# Nanobody variants against the Spirochaetales sigma 54 modulation protein/S30EA ribosomal protein

Target sequence, possibly a single domain of the protein: MTKNVSAVGFDFEKKQSDMIETKLKRIAYAEDLIVDFTMRVKYDKEYSFDATFNFRWGTQGHVTSRDYSFDAGLNKLMDTLDTKIKKEKDKIQDHTK

Starting nanobody (VHH): QWQLVESGGGLVQAGGSLRLSCTASGRVSNIYAMGWYRQTAGNEREWVAYIYNNGLTSYADSVKGRFTISRDNAKNTVYLQMNSLKPEDTAVYYCAAEVIVSRTSNGMKLKESWGQGTPVTVSS

Modelled complex:
């Protein structure tokens, strides 16, 4: 999985960068399922998280979150991301053979 | 210096189609992503679609299946094909581009630039 993380219009603080690195470990189980993963973070009164990713079988996924807290917004994003990956994986595994 | 130049907006009946285009003109390098936002009076700009330099695309749920973003890399141009238009798609559509300013071990810093906006009106 190729990972790209970016801040739009600001610089990540060390604490924020460390948290992103730690939280991305929650999708380590999907390393062979996802070809590209891109997360963009914006700040305008609150944090907006946007993650776009491409599965090995060609399907695209996209999830977002917003929160005034960086920690809470990132946790929401990771929860949504995990759910989306599992749903898409289940579709491939549970198709009617 | 460079700029985003938009075109293709206008008036269309519900169920119709429009194609927006946006060109990054001038000297520009390291474009990471280009895409579209839209805004109605009294509301925040709403993200619509992005295309990344690796060809990855993403769409807001409200337009998925109806809108298609594509890119002509030779012209630094992105297109938004808008099909099955609804009155609620009425907005000013803004092109956006994100340029890589720097890379660190912790990620990329991007700078966002905006076009002037092109109005789209979908009549019932």
């Amino acid at each position: 999985m190729t990972k790209n993380v970016s801040a739009v219009g600001f610089d990540f603080e060390k604490k924020q960068s460390d948290m992103i690195e730690t939280k991305l470990k929650r999708i380590a189980y999907a390393e062979d399922l996802i070809v590209d993963f891109t997360m963009r973070v914006k700040y305008d009164k609150e944090y907006s998280f946007d993650a776009t990713f491409n599965f090995r079988w060609g399907t695209q996924g996209h999830v977002t979150s917003r929160d005034y807290s960086f920690d809470a917004g990132l946790n929401k994003l990771m929860d949504t991301l995990d759910t989306k990956i599992k749903k898409e994986k289940d579709k491939i595994q549970d198709h009617t053979k | 210096q460079w700029q985003l130049v938009e075109s293709g907006g206008g008036l269309v009946q519900a169920g119709g189609s429009l194609r927006l285009s946006c060109t990054a003109s001038g000297r520009v390098s390291n474009i990471y992503a280009m895409g579209w936002y839209r805004q109605t009076a009294g509301n925040e700009r709403e993200w619509v679609a992005y295309i990344y330099n690796n060809g990855l695309t993403s769409y807001a749920d409200s337009v998925k299946g109806r809108f298609t973003i594509s890119r002509d890399n030779a012209k630094n141009t992105v297109y938004l094909q808008m099909n099955s238009l609804k009155p609620e798609d009425t907005a000013v559509y803004y092109c956006a581009a994100e340029v890589i300013v720097s890379r660190t071990s912790n990620g990329m810093k991007l700078k966002e630039s905006w076009g002037q906006g092109t109005p789209v009106t979908v009549s019932s």

The site lies mostly on the target's β-strands. The binder's CDR3 runs along target residues N4 to D11 and reaches a helix at S17, while CDR1, CDR2 and part of the framework cover the surface around target T38, R40, T52 and Q60. Numbering is sequential along each chain and follows no antibody scheme.

Every structure and binding outcome here is computed, and none is measured. Each variant is made from, and compared with, the baseline, meaning the best design so far.

## Around target R40 and T38

E98D, in CDR3, leaves predicted binding about the same, and the baseline keeps E98. The glutamate forms a salt bridge with target R40 and rests against target V8. The shorter aspartate keeps the bridge but loses V8, while binder E112 also pairs with R40. Preserving the charge may be what makes the change tolerable.

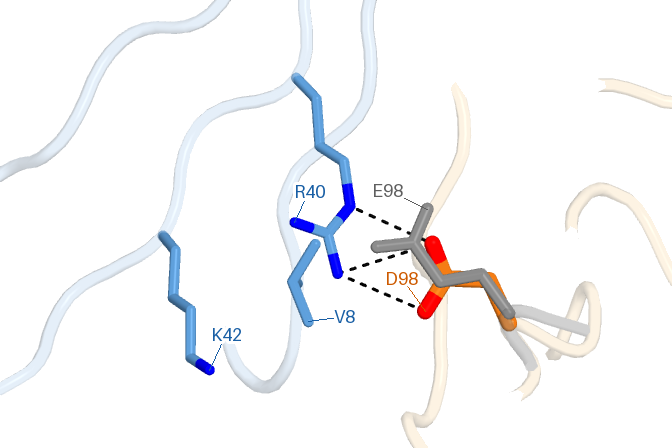
E98D beside target V8, R40 and K42, with the old side chain in gray, the new one in orange and target residues in blue. Each close-up shows one of several predicted models, with close polar atoms joined by dashes; the text follows the consensus of the predictions, so the two can differ.

With Y32L, in CDR1, predicted binding is much weaker. The tyrosine lies against target T38 and hydrogen-bonds to it. Leucine has neither the ring nor the hydroxyl, a plausible cause, although the variant cannot be placed on the target reliably enough to tell.

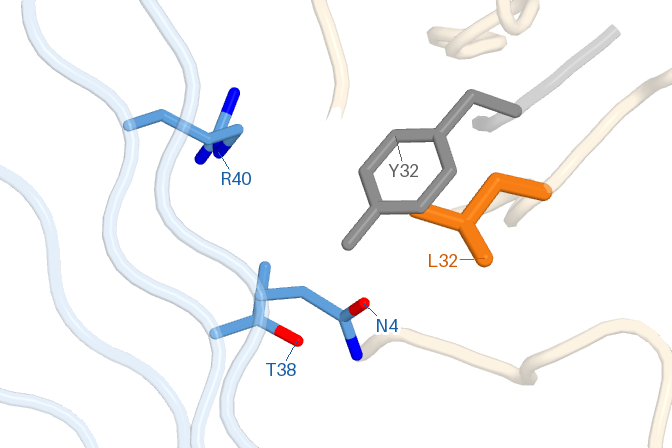
Y32L with target N4, T38 and R40.

## CDR3 at the target's helix and D11 loop

N106G makes little difference to the modelled interaction and is not kept. The asparagine sits against target S17, whereas glycine only grazes target V5, F12 and S17. Since removing the side chain costs so little, asparagine probably contributes little here.

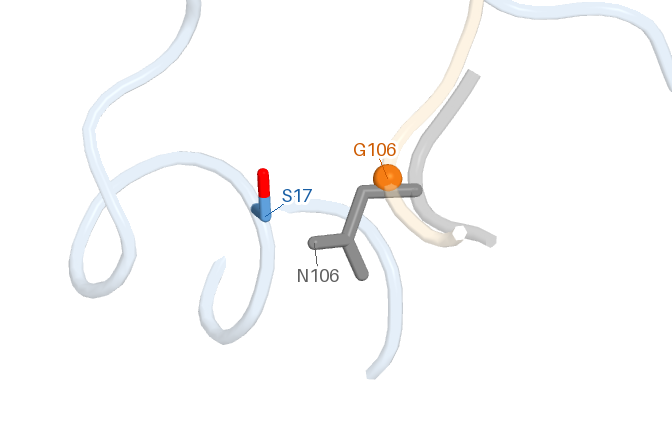
N106G next to target S17.

K109I is expected to reduce affinity sharply. The lysine lies along target D11 and forms a salt bridge with it. Isoleucine is branched and uncharged, and the variant has no dependable binding geometry, so the missing charge pair is a likely but unconfirmed explanation.

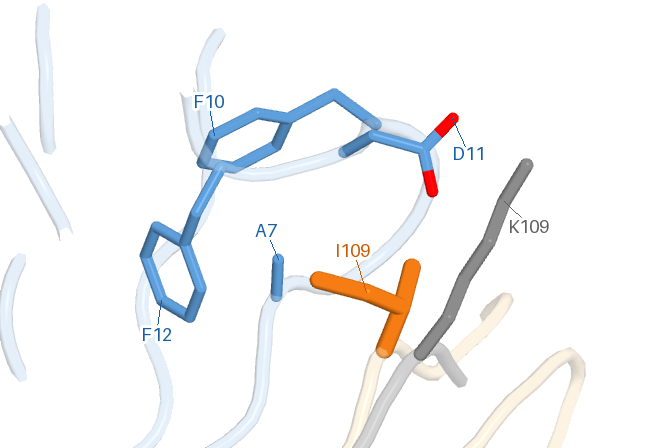
K109I laid onto the earlier design's pose, with target A7, F10, D11 and F12.

The modelled interaction gets stronger with N106T, which becomes the baseline. Threonine keeps the asparagine's contact with target S17, adds a hydrogen bond to it and also meets target F12. Its hydroxyl and methyl groups seem to suit this partly polar, partly hydrophobic spot better than an amide or a bare backbone.

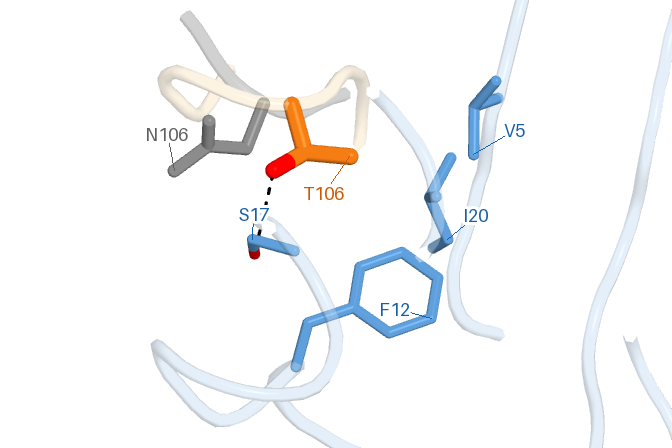
N106T among target V5, F12, S17 and I20.

K109Y makes predicted binding much weaker. The lysine's packing and salt bridge with target D11 give way to a complex too uncertain to interpret. Tyrosine offers bulk and a hydroxyl, but these apparently cannot stand in for a flexible, positive side chain.

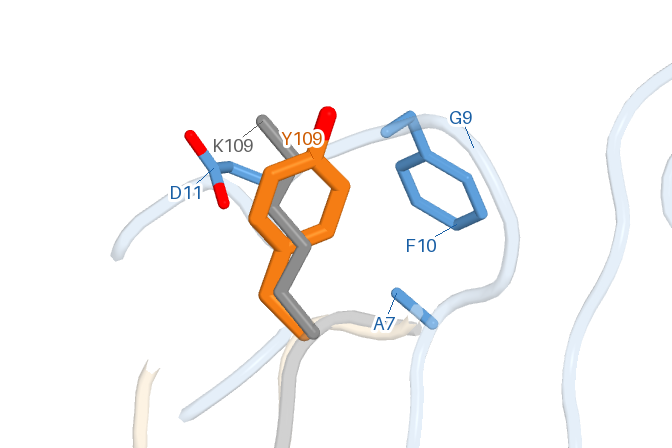
K109Y with target A7, G9, F10 and D11.

## CDR2 at target R40 and Q60

Y50E is expected to reduce affinity greatly. The tyrosine rests against target R40, and a glutamate might seem a natural partner for that arginine, yet the variant yields no trustworthy placement. One reading is that the broad aromatic surface matters more than another negative charge, especially as binder E98 already pairs with R40.

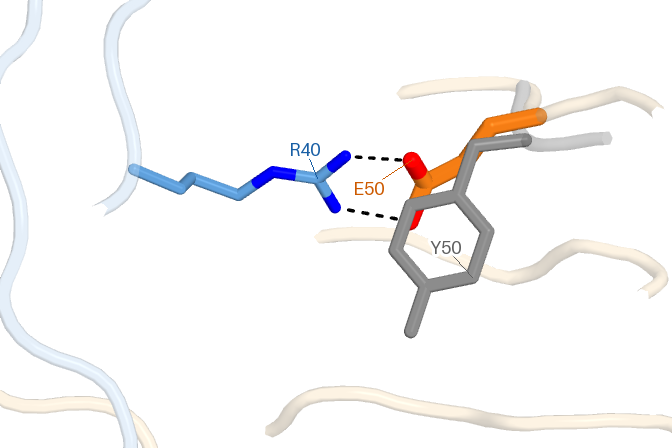
Y50E beside target R40.

Predicted binding is much stronger with T57H, and the change is carried forward. In the baseline carrying N106T, T57 only brushes target T52 and Q60. Histidine settles against Q60 and hydrogen-bonds to it, including through the backbone.

Nearby contacts shift too. Binder L56 reaches target T38, binder S58 trades its hydrogen bond to target T52 for contact with target H62, and binder Y32 stops packing against T38. The gain may therefore reflect a better seating of CDR2 as a whole.

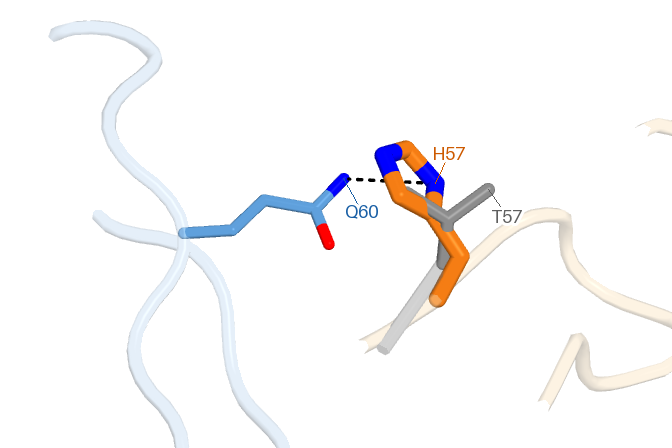
T57H beside target Q60.

## The binder's leucines on the target strands

L110N, in CDR3, weakens the modelled interaction. Both residues make backbone hydrogen bonds with the backbone of target A7 and G9, but only leucine covers target S6 and V8. At target T38, binder Y32 regains packing as binder L56 loses it. A polar amide is probably a poor substitute for leucine next to the hydrophobic V8.

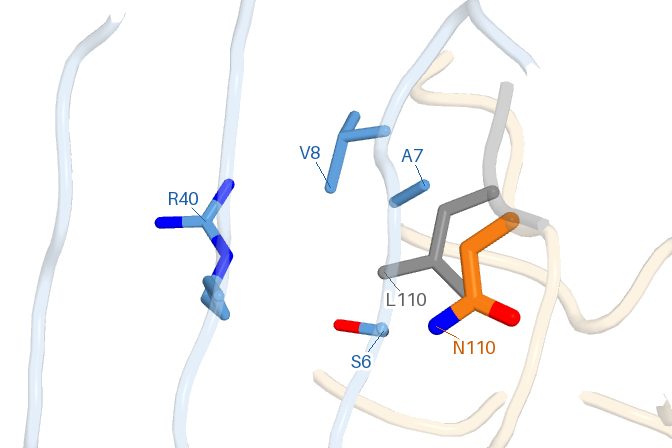
L110N with target S6, A7, V8 and R40.

For L56F, in CDR2, predicted binding is much weaker. Leucine spans target D36, T38, T52, F53 and N54, and phenylalanine retains only T52, F53 and N54. Binder Y32 and H57 each lose a hydrogen bond, to target T38 and Q60 respectively, and binder Y52 comes off target T52. The larger, rigid ring seems to unsettle its neighbours, at a cost that a salt bridge gained between binder E44 and target R66 does not repay.

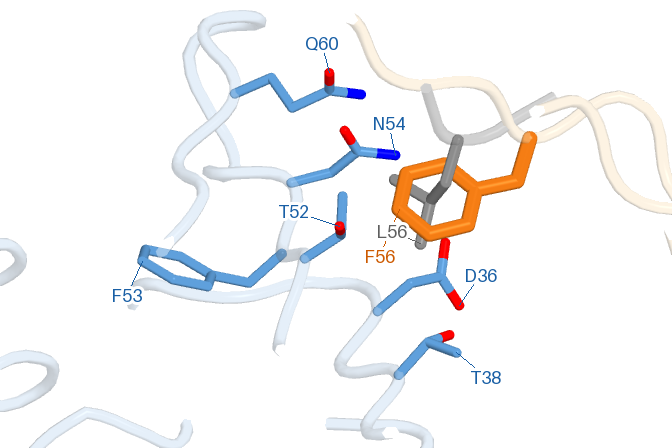
L56F with target D36, T38, T52, F53, N54 and Q60.

## Target D11 and Q60, and the binder's CDR1

The modelled interaction gets far weaker with K109L. In this baseline the lysine touches target F10 and D11 and keeps its salt bridge to D11, while the leucine variant finds no reliable position. Together with the isoleucine and tyrosine results, this suggests that hydrophobic bulk cannot replace the charge.

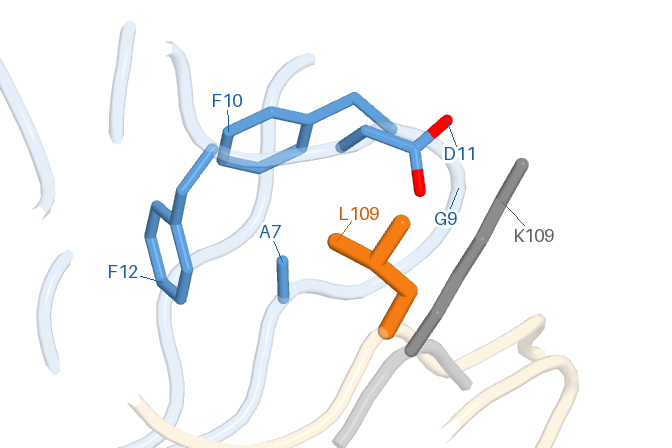
K109L laid onto the earlier design's pose, with target A7, G9, F10, D11 and F12.

H57N leaves expected affinity essentially level, so H57 stays. Asparagine keeps the hydrogen bonds to target Q60 but gives up the ring's packing. Hydrogen bonding, shared by histidine and asparagine but absent for threonine in the N106T baseline, thus looks more important here than aromaticity.

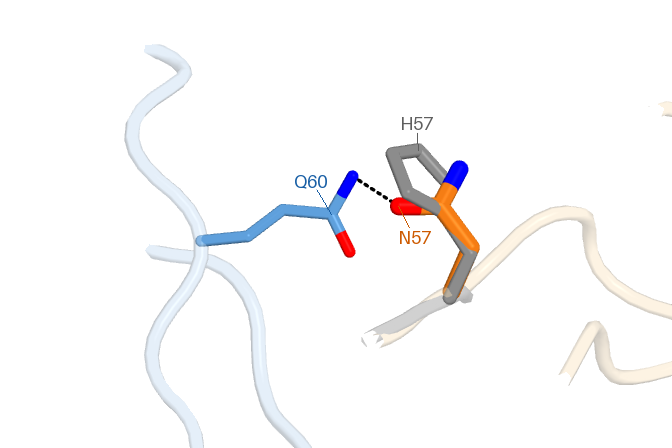
H57N next to target Q60.

V28I, in CDR1, has no clear effect on predicted binding and is not adopted. Neither valine nor isoleucine makes lasting contact with the target, which fits the neutral result. Elsewhere, binder L110 picks up contact with target R40 without evident benefit.

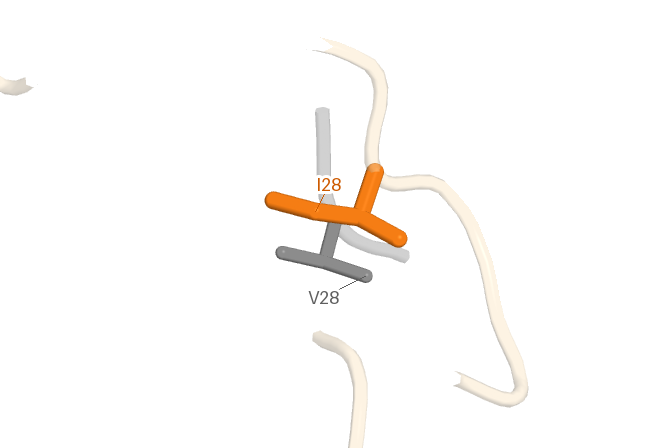
V28I, with no target residue close enough to be drawn.

## CDR3 along the target's N-terminal strand and helix

L110A is expected to reduce affinity. Alanine preserves the backbone pairing with target A7 and G9 but loses the leucine's contact with target S6 and V8. Target T38 also loses its hydrogen bond with binder Y32 and its contact with binder L56, although binder M108 gains contact with target N4. As with asparagine, backbone pairing alone appears insufficient, and a nonpolar side chain seems to need enough reach as well.

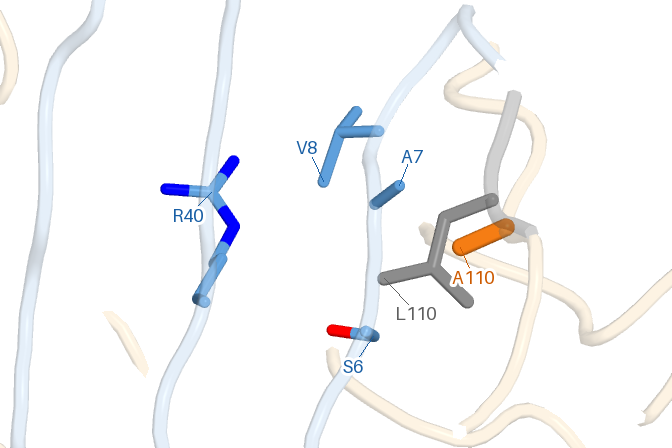
L110A with target S6, A7, V8 and R40.

G107F is expected to enhance affinity and joins the baseline. Glycine merely skims target V5, whereas phenylalanine nestles among target V5, F12, S17, I20 and E21, where strand, loop and helix meet. Covering this largely hydrophobic patch is the likely source of the gain.

Next door, binder T106 gives up its contact with target F12 and its hydrogen bond to target S17, and pairs with the backbone of target V5 instead. Binder M108 gains contact with target N4, and binder L56 exchanges target T38 for Q60.

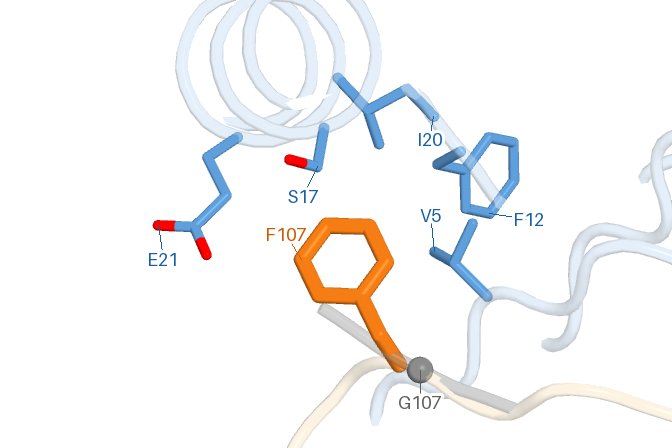
G107F among target V5, F12, S17, I20 and E21.

Predicted binding is weaker with M108F. Like methionine, phenylalanine lies over target N4 and S6 and pairs with the backbone of target V5 and A7. The contacts do not explain the difference.

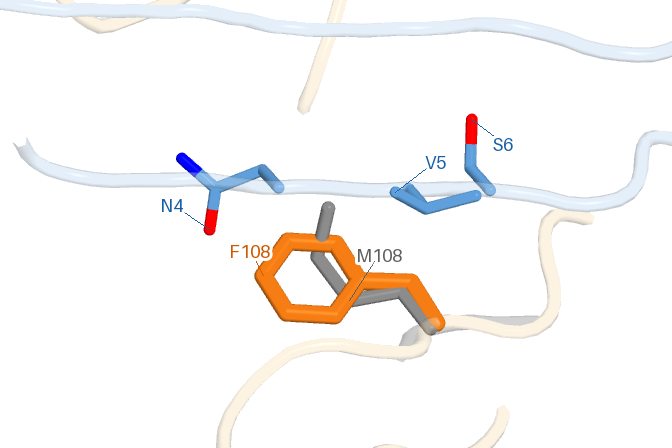
M108F with target N4, V5 and S6.

M108Y weakens the modelled interaction. Tyrosine retains the methionine's contacts and even adds a hydrogen bond to target N4. Further away, binder Y32 swaps its hydrogen bond to target T38 for packing, and binder Y37 gains a hydrogen bond to target R40. These shifts offer no clear cause, but since both aromatic residues fall short, flexible methionine may simply fit this surface better.

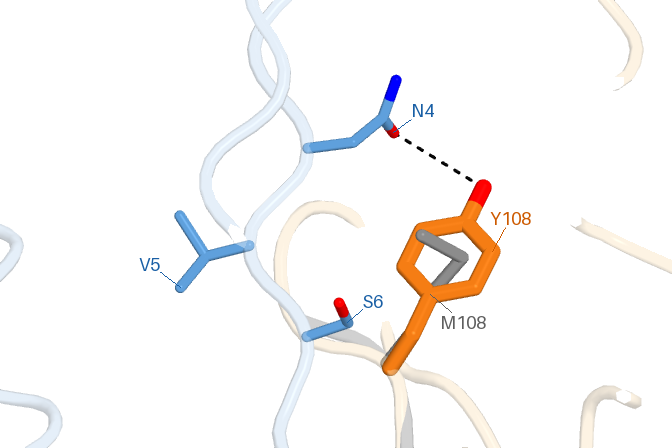
M108Y with target N4, V5 and S6.

## The whole interface

The best design combines N106T, T57H and G107F. Its predicted binding is much stronger than that of the starting nanobody, and its interface is modelled with confidence.

Final sequence: QWQLVESGGGLVQAGGSLRLSCTASGRVSNIYAMGWYRQTAGNEREWVAYIYNNGLHSYADSVKGRFTISRDNAKNTVYLQMNSLKPEDTAVYYCAAEVIVSRTSTFMKLKESWGQGTPVTVSS

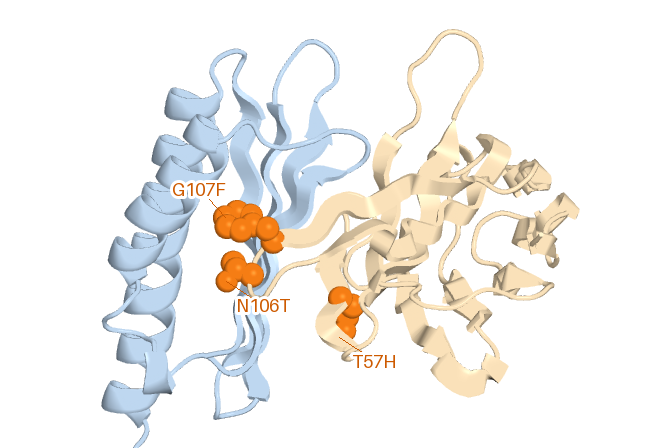
The final complex, with the target in pale blue, the binder in pale orange and the side chains that differ from the start as orange spheres.

The predictions favor a CDR3 that pairs its backbone with target V5, A7 and G9 and presents a particular run of side chains. These are an aromatic ring at 107 for the patch between strand and helix, a flexible methionine at 108, a positive lysine at 109 for target D11, and a leucine-sized hydrophobe at 110 over target V8. Threonine is preferred at 106, though it is compared only with glycine present at 107. Either acidic residue serves at 98, opposite target R40.

In CDR1 and CDR2, the predictions favor tyrosines at 32 and 50 against target T38 and R40, leucine at 56, and histidine or asparagine at 57 to hydrogen-bond with target Q60. They argue against uncharged replacements at 109, small or polar residues at 110, aromatic rings at 56 or 108, leucine at 32 and glutamate at 50.